Mutating a minibinder against the G domain of IF-2

A histidine on a loop, set between a proline and a phenylalanine a few residues to either side, marks this site on the tr-type G domain of translation initiation factor IF-2 from Pelagibacter ubique. The site also takes in several strands and a helix bearing methionine, arginine and lysine. Facing it is a 65-residue minibinder with a short opening loop and two helices. All structures and outcomes here are computed, and none comes from an experiment.

Target sequence: NRPPIVTVMGHVDHGKTSVLDVLRSANVVSGEFGGITQHIGAYQIQHESNKLTFIDTPGHAAFTEMRARGSKLTDVVVLVVAADDGVKPQTIESIKHAKAANVPIVVAINKCDLPEADPQKIKNQLLEYELIAEDLSGDTLMVEISAKNKKNLDKLVESIVLQAEILD

Starting binder: QKWLTKEDLEDLKILSILYVKEAKDFLDEVENEDLSEEERKEKLKIAEHSLQFARNLMIIVIKNQ

Here is the predicted structure of the unmutated complex.
């Protein structure tokens, strides 16, 4: 099997670009994969033995064929939701796109370092959209992370790989 | 282990072409439509982002050939 292709989605300012930047820059992969000139919107990283291709599509993808091609490529959607802000319109749109394309979602609950962060509230909000965390007896992998403090990014990668294996 | 299959590479090529077409469509709108200054700036920004993304997809394709 080829390494997973991952599309990152989420509301503006919830940190999807920051998550990608930290995974690329803090990645244990040598500069040979992560040291390639910064590529806006597409990255290949290696974390330990796991290779991942990340695609961070521009939010303005207007053509249906662009979405269809992106979804066909995508094995897992990572939905970034800020723990201090919660589910927003672009979050909902991202969920609808992923579900319509039958692409499984792994949730990255970001900004868990902030005093206002309430990851449990985020998990509760996502119930309305049928994304049910494992600790609520669901099957959606949700990882509490901080891109700023570089926390739990290894767990996010592990969850992505696990989700991609379930599809297989 | 290859990062991408031949089918993946073909889909990325097609996707890159589509983003170039999106950029062209927005540039055509800027040239041919009666737009406010704010609309013009937004369309140019979208066109630029689409071209950057298309370029980055092709870099991945070339790297994985």
């Amino acid at each position: 099997n080829r390494p997973p292709i991952v599309t990152v989605m989420g509301h503006v300012d919830h940190g999807k670009t920051s998550v990608l930047d930290v995974l690329r820059s803090a990645n244990v992969v040598s500069g040979e994969f992560g040291g390639i000139t910064q590529h806006i919107g597409a990255y290949q990283i290696q974390h330990e033995s796991n290779k991942l291709t990340f695609i961070d599509t521009p939010g303005h993808a207007a053509f249906t064929e662009m979405r269809a091609r992106g979804s066909k490529l995508t094995d897992v959607v990572v939905l970034v939701v800020a723990a201090d802000d919660g589910v927003k319109p672009q979050t909902i749109e991202s969920i609808k796109h992923a579900k319509a394309a039958n692409v499984p979602i792994v949730v990255a609950i970001n900004k868990c370092d902030l005093p206002e962060a309430d990851p449990q509230k985020i998990k509760n909000q996502l119930l309305e959209y049928e994304l049910i965390a494992e600790d609520l007896s669901g099957d959606t992998l949700m990882v509490e992370i901080s891109a700023k403090n570089k926390k739990n990014l290894d767990k996010l990668v592990e969850s992505i790989v696990l989700q991609a294996e379930i599809l297989d | 282990q290859k990062w991408l299959t031949k089918e993946d590479l073909e889909d990325l090529k097609i996707l890159s072409i589509l983003y170039v077409k999106e950029a062209k469509d927005f540039l055509d709108e800027v040239e041919n439509e009666d737009l406010s200054e704010e609309e013009r700036k937004e369309k140019l920004k979208i066109a630029e982002h689409s071209l950057q993304f298309a370029r980055n997809l092709m870099i991945i394709v070339i790297k994985n050939q």

Each variant is made from, and compared with, the working design: the best binder so far, beginning with the starting one. Mutations are always in the binder.

Variant 1. The binder's Phe53, in helix 2, rests against target Gly41, Ile55, Thr57 and Pro58. What is the net effect of F53I on predicted binding? Prediction: Essentially none, and the working design stays. Ile53 contacts target Asp56 and Thr57, while binder Asn56 loses its hydrogen bond to the target's Ile40 backbone. An aromatic ring appears unnecessary at position 53.

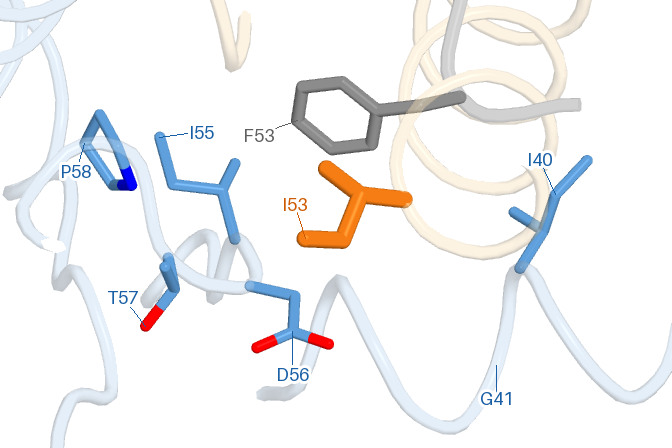
F53I, with the old side chain in gray, the new one in orange, and target Ile40, Gly41 and Ile55 through Pro58 in blue. Only one of the repeated predictions is pictured each time, with dashes for its possible hydrogen bonds; the description keeps to bonds found in a majority of the models.

Variant 2. Leu4 in the binder's opening loop touches target Ile5, while in helix 2 Phe53 lies by target Pro58 and Ile60 by target Gln44. Is modelled binding preserved, improved or reduced following L4F+F53I+I60V? Prediction: Slightly improved, and this becomes the working design. On the target, Phe4 spans Ile5, Thr53 and Ile55, Ile53 meets Pro58, and Val60 meets Gly41 and Ala42. The larger ring at position 4 may cover the hydrophobic strand surface better, but its contribution is not isolated.

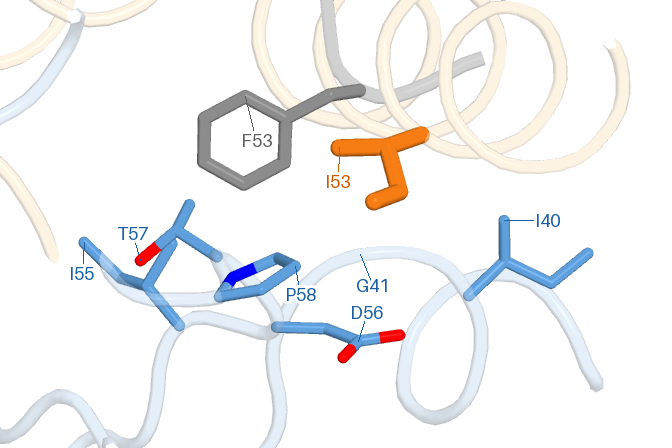
F53I beside target Ile40, Gly41, Ile55, Asp56, Thr57 and Pro58.

Variant 3. The binder's Ile59, in helix 2, only grazes target Ile40. Would I59M strengthen the predicted grip? Prediction: No, binding stays roughly where it was, and the variant is set aside. Met59 finds no lasting contact, which suggests that this peripheral position contributes little.

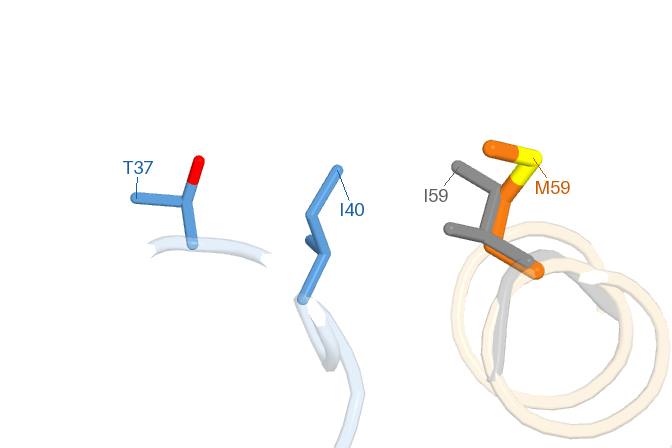
I59M near target Thr37 and Ile40.

Variant 4. The binder's loop residue Trp3 lies along target Ala42, Tyr43 and Gln44. In helix 1, Asp8 forms a salt bridge with target Arg2 and touches Leu73, and Leu18 contacts target Ala62, Glu65 and Met66. What is the net effect of W3Y+D8F+L18M? Prediction: A large loss in binding, so the working design stays. The binder cannot be placed reliably, leaving its new contacts unknown. Phenylalanine cannot keep the salt bridge, which is one possible cause.

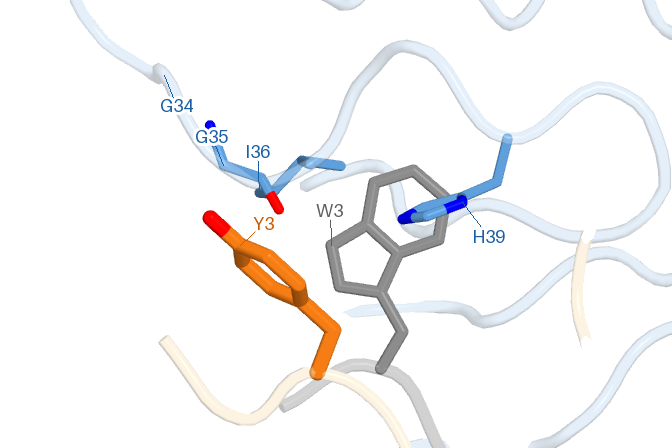
W3Y, with the old binder laid onto the new pose, near target Gly34, Gly35, Ile36 and His39.

Variant 5. The binder's Phe26 in helix 1 and Lys45 in helix 2 have no stable target contact, and Ile59 brushes target Ile40. Is computed binding preserved, improved or reduced following F26Y+K45R+I59M? Prediction: Probably reduced, and the variant is not kept. Tyr26 remains unengaged, Arg45 skims target Val12, and Met59 settles on target Ile40. Binder Ile53 and Asn56 lose their packing against target Pro58 and Ile40, respectively, but no clear cause emerges.

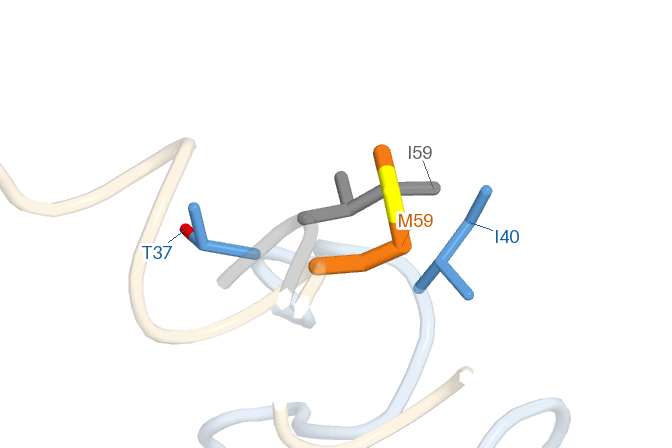
I59M with target Thr37 and Ile40.

Variant 6. The binder's Trp3 covers target Ala42 through Gln44, Tyr19 in helix 1 lightly touches target Thr57, Pro58 and His60, and Ile53 also meets Pro58. Would W3Y+Y19M+I53V strengthen the modelled grip? Prediction: No, binding is about level, and the working design stays. In a shifted pose, Tyr3 contacts target Phe33, Gly34, Ile36 and Gln44, while Met19 and Val53 both reach Pro58. Tyrosine seems tolerable at position 3 in this company, so W3Y need not explain variant 4.

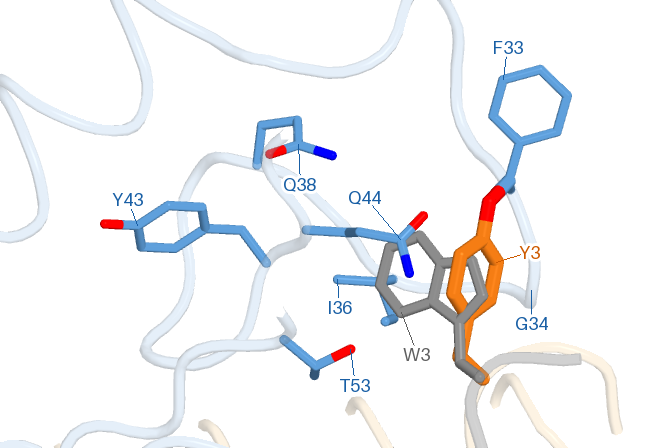
W3Y among target Phe33, Gly34, Ile36, Tyr43 and Gln44.

Variant 7. The binder's Trp3 lays its ring against target Ala42, Tyr43 and Gln44. What is the net effect of W3N alone? Prediction: A net loss in binding, so Trp3 stays. No dependable pose emerges. A small polar amide probably cannot replace the broad surface that an aromatic ring offers the target.

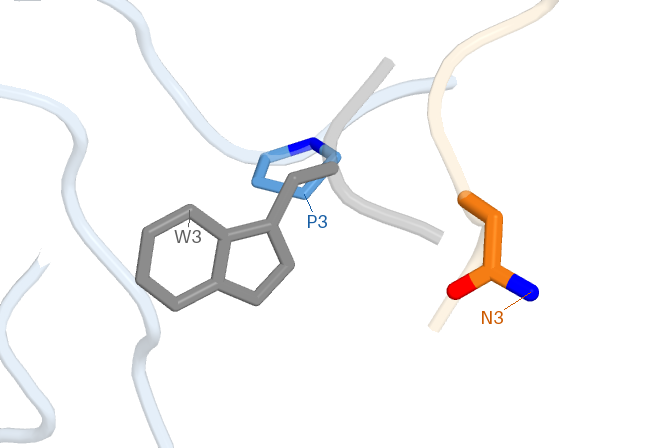
W3N near target Pro3, with the old binder laid onto the new pose.

Variant 8. The binder's Phe4 sits on target Ile5, Thr53 and Ile55, and Leu18 on target Ala62, Glu65 and Met66, while Lys63 in helix 2 has no regular partner. Is predicted binding preserved, improved or reduced following F4V+L18W+K63L? Prediction: Reduced, and the variant is dropped. Its placement is too uncertain to reveal contacts. Valine may be too small to cover the strands, or tryptophan too bulky beside the target helix.

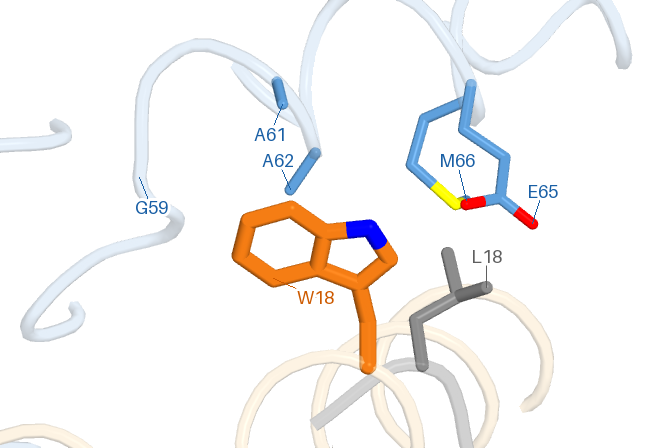
L18W beside target Gly59, Ala61, Ala62, Glu65 and Met66.

Variant 9. In the binder's helix 2, Lys45 and Asn64 make no sustained contact, and Ile59 just reaches target Ile40. Would K45R+I59M+N64F strengthen the computed grip? Prediction: Yes, slightly, and all three mutations are carried forward. Met59 rests on target Ile40 and Phe64 on target His39, while Arg45 stays free. Binder His49 also gains contact with target His60. Added packing along the target's loops may help, but the comparison with variant 5 does not isolate N64F, because that variant also carries F26Y.

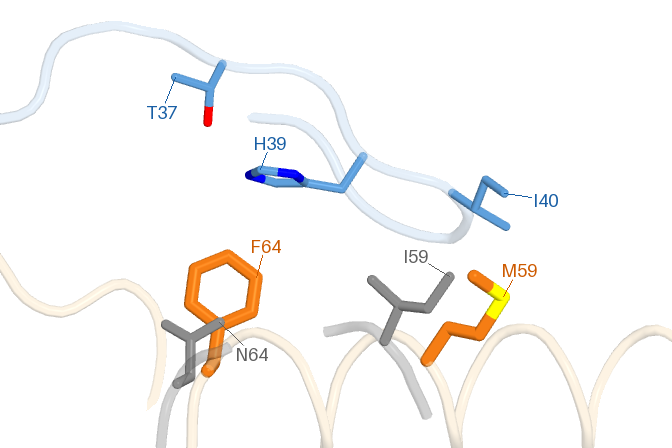
I59M+N64F near target Thr37, His39 and Ile40.

Variant 10. The binder's Asp25, in helix 1, makes only glancing contact with target Phe63. What is the net effect of D25K? Prediction: A net gain in binding, and Lys25 joins the working design. It lies against target Ala62 and Phe63, whose nonpolar surfaces probably suit lysine's long carbon chain better than a short carboxylate. Binder His49 now hydrogen bonds to target His60 and touches Pro58, although binder Phe64 leaves target His39.

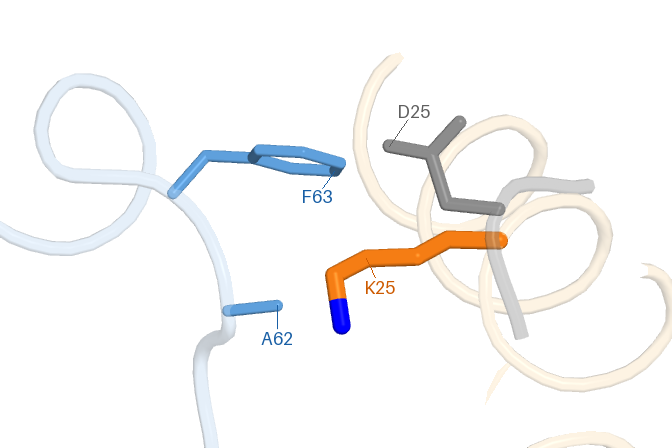
D25K beside target Ala62 and Phe63.

Variant 11. In the binder's helix 1, Asp11 forms salt bridges with target Arg69 and Lys72, and Glu22 hydrogen bonds to target His60 and the Ala62 backbone. Leu57 in helix 2 grazes target Asp56 and Thr57. Is modelled binding preserved, improved or reduced following D11Q+E22S+L57R? Prediction: Greatly reduced, so the working design stays. The pose shifts, leaving Gln11 and Ser22 with only faint contacts. Arg57 bonds to the backbone of target Asp56 and Thr57, which apparently cannot make up for the lost acidic anchors.

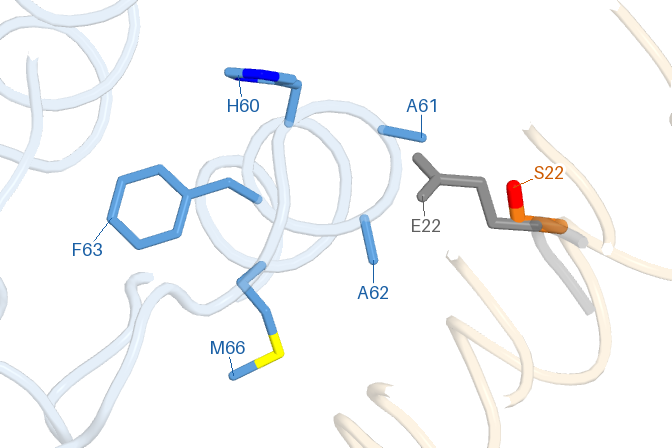
E22S facing target His60, Ala61, Ala62, Phe63 and Met66.

Variant 12. The binder's Ile46, in helix 2, leans on target His60. Would I46T strengthen the predicted grip? Prediction: No, it weakens it, and Ile46 stays. Thr46 still touches His60, but binder Lys25 loses target Ala62, and binder Asn56 and Val60 lose target Gly41 and Ala42. A smaller, more polar side chain may support the histidine ring less well, though the local contacts do not settle this.

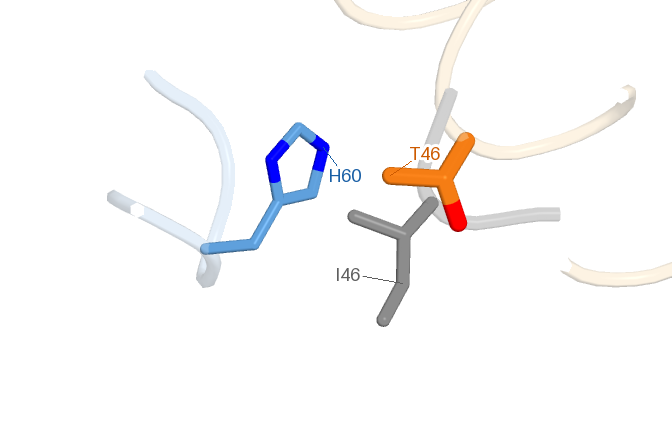
I46T next to target His60.

Variant 13. The binder's Trp3 covers target Ala42 through Gln44 and hydrogen bonds to the latter, Ile46 meets target His60, and Arg55 in helix 2 brushes target His39. What is the net effect of W3S+I46Y+R55N? Prediction: A large loss in binding, and none is kept. Ser3 retains the hydrogen bond, but Tyr46 and Asn55 find no stable partner. The binder shifts, and its Asp11 loses the salt bridges to target Arg69 and Lys72. Lost packing at positions 3 and 46 could both contribute.

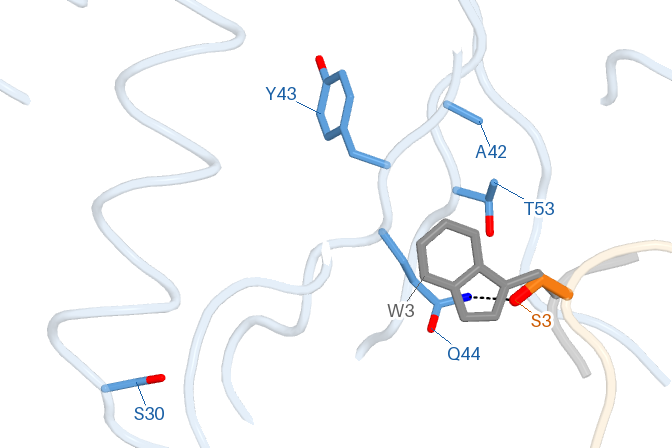
W3S with target Ser30, Ala42, Tyr43, Gln44 and Thr53.

Variant 14. In the binder's opening loop, Lys2 skims target Arg2 and Pro3, and Trp3 lies along target Ala42 through Gln44. Binder Arg55 lightly touches target His39. Is computed binding preserved, improved or reduced following K2E+W3T+R55T? Prediction: Greatly reduced, and the working design stays. Glu2 bonds to the target's Asn1 backbone and Thr3 to target Gln44, while Thr55 is unengaged. Again the pose moves and the binder's Asp11 salt bridges break. A hydrogen bond at position 3 seems a poor substitute for ring packing.

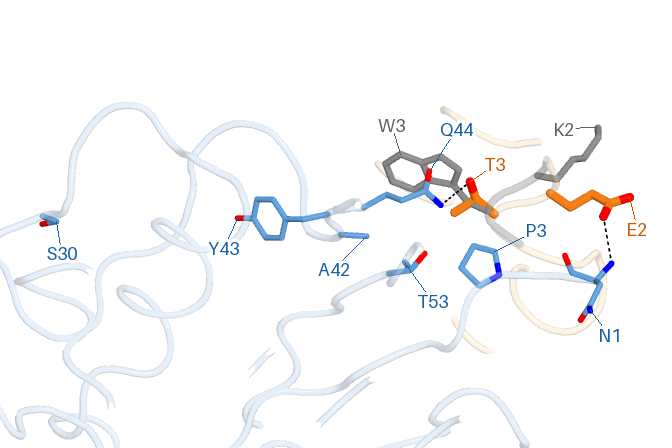
K2E+W3T near target Asn1, Pro3, Ala42, Tyr43 and Gln44.

Variant 15. The binder's Asp8 pairs with target Arg2. In helix 2, Ser50 grazes target His60, and Asn56 touches target Gly41 and hydrogen bonds to target Asp56. Would D8E+S50N+N56Q strengthen the modelled grip? Prediction: No, it weakens it greatly, and the variant is dropped. Glu8 keeps the salt bridge and Asn50 brushes target Pro58, while Gln56 meets target Ile40 and Gly41 without the bond to Asp56. Binder Tyr19 and Glu22 also lose their hydrogen bonds to target His60. Each mutation lengthens a side chain, so similar chemistry may come with a poorer fit.

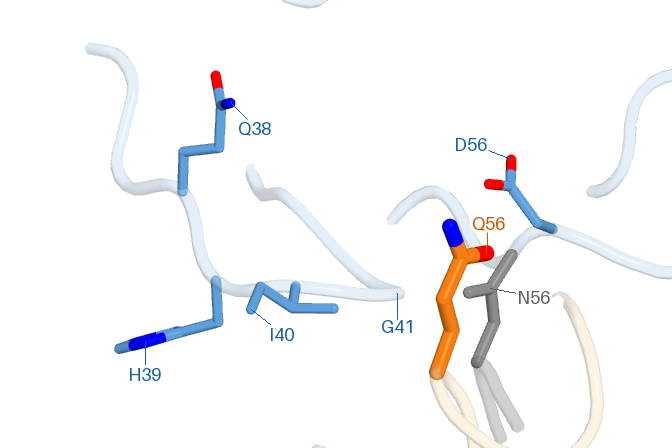
N56Q beside target Gln38, His39, Ile40, Gly41 and Asp56.

Variant 16. The binder's Asp8 pairs with target Arg2, Lys25 lies on target Ala62 and Phe63, and His49 in helix 2 touches target Pro58 and bonds to His60. What is the net effect of D8E+K25W+H49I? Prediction: A large loss in binding, so the working design stays. Glu8 keeps its partner, but Trp25 and Ile49 make no lasting contact, and the shifted binder loses its Asp11 salt bridges. Releasing the target's His60 loop is a plausible cause, although D8E, shared with variant 15, cannot be excluded.

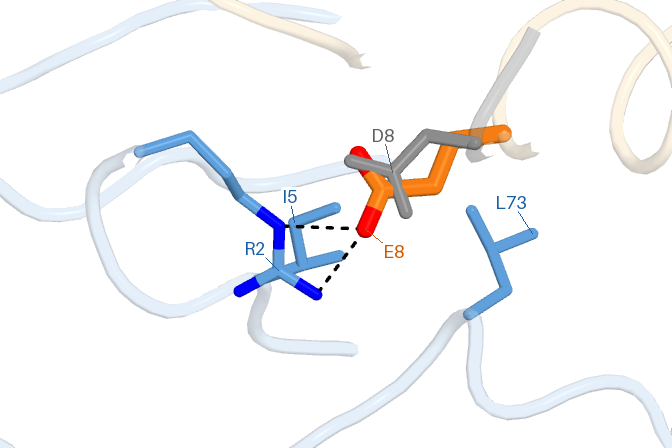
D8E with target Arg2, Ile5 and Leu73.

Variant 17. The binder's Trp3 rests on target Ala42 through Gln44, Arg55 just reaches target His39, and Lys63 has no stable contact. Would W3T+R55Q+K63R strengthen the predicted grip? Prediction: No, it weakens it greatly, and none is kept. Thr3 moves to target Ile36, Gln55 is free, and Arg63 bonds to target His39. In the shifted pose, binder Phe4 leaves target Ile55 and the Asp11 salt bridges break. The missing ring is a likely cause, though position 55 also changes here, as in variants 13 and 14.

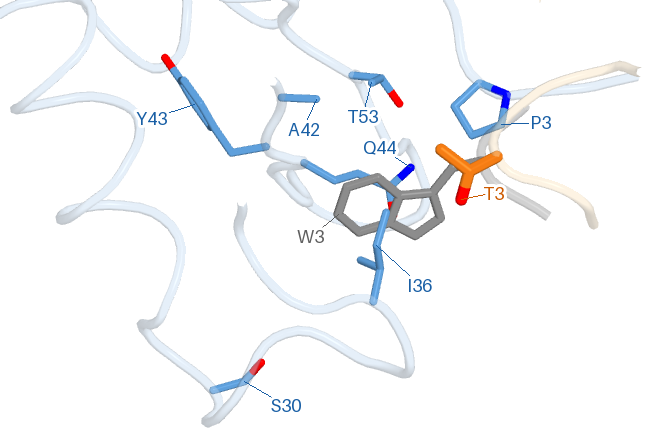
W3T among target Ile36, Ala42, Tyr43, Gln44 and Thr53.

Variant 18. The binder's Glu22 hydrogen bonds to target His60 and the Ala62 backbone, and lies against Ala62 and Met66. Is modelled binding preserved, improved or reduced following E22K? Prediction: Reduced, so Glu22 stays. Lys22 bonds to the side chain and backbone of target His60 and touches Ala62, Phe63 and Met66. However, the Ala62 hydrogen bond is gone, and binder Tyr19 trades its backbone partner from target His60 to Pro58. This loop probably prefers a carboxylate, which can accept a hydrogen bond from a backbone NH as lysine cannot.

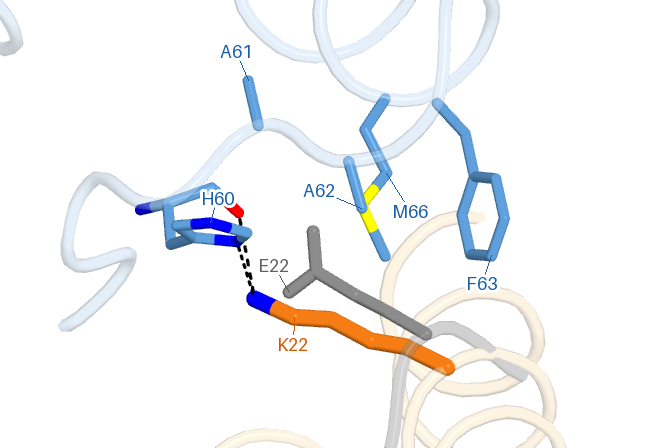
E22K facing target His60, Ala61, Ala62, Phe63 and Met66.

The best design overall is variant 10, which carries L4F+D25K+K45R+F53I+I59M+I60V+N64F. It is predicted to bind far better than the starting binder, with moderate confidence in the modelled interface.

Final binder: QKWFTKEDLEDLKILSILYVKEAKKFLDEVENEDLSEEERKEKLRIAEHSLQIARNLMMVVIKFQ

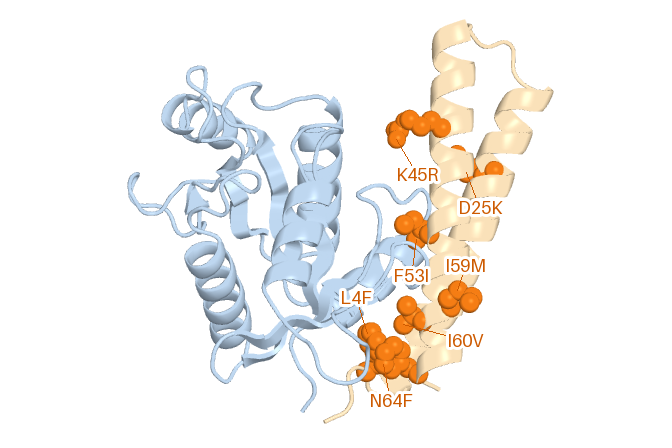
The whole final complex, with the target in pale blue, the binder in pale orange, and side chains that differ from the start as orange spheres.

What does this target want from a binder? Along the target's strands, the predictions favor aromatic residues in the binder's opening loop: Trp3 against target Ala42 through Gln44 and, less certainly, Phe4 against target Ile5 and Ile55. Along binder helix 1, they favor acids opposite positive charges, with Asp8 facing target Arg2 and Asp11 facing target Arg69 and Lys72. Binder Leu15, Leu18 and Tyr19 supply hydrophobic cover for target Met66.

Around the target's His60 loop, the favored binder offers hydrogen bonds from Glu22 and His49, nonpolar support from Ile46, and the long chain of Lys25. Position 53 accepts several hydrophobic side chains, and position 59 seems to matter little.

The predictions argue against small polar residues at binder position 3, lysine at 22 and threonine at 46. On the less direct evidence of combined mutations, they also discourage removing the acids at 8 and 11, or lengthening the polar side chains at 8, 50 and 56 together.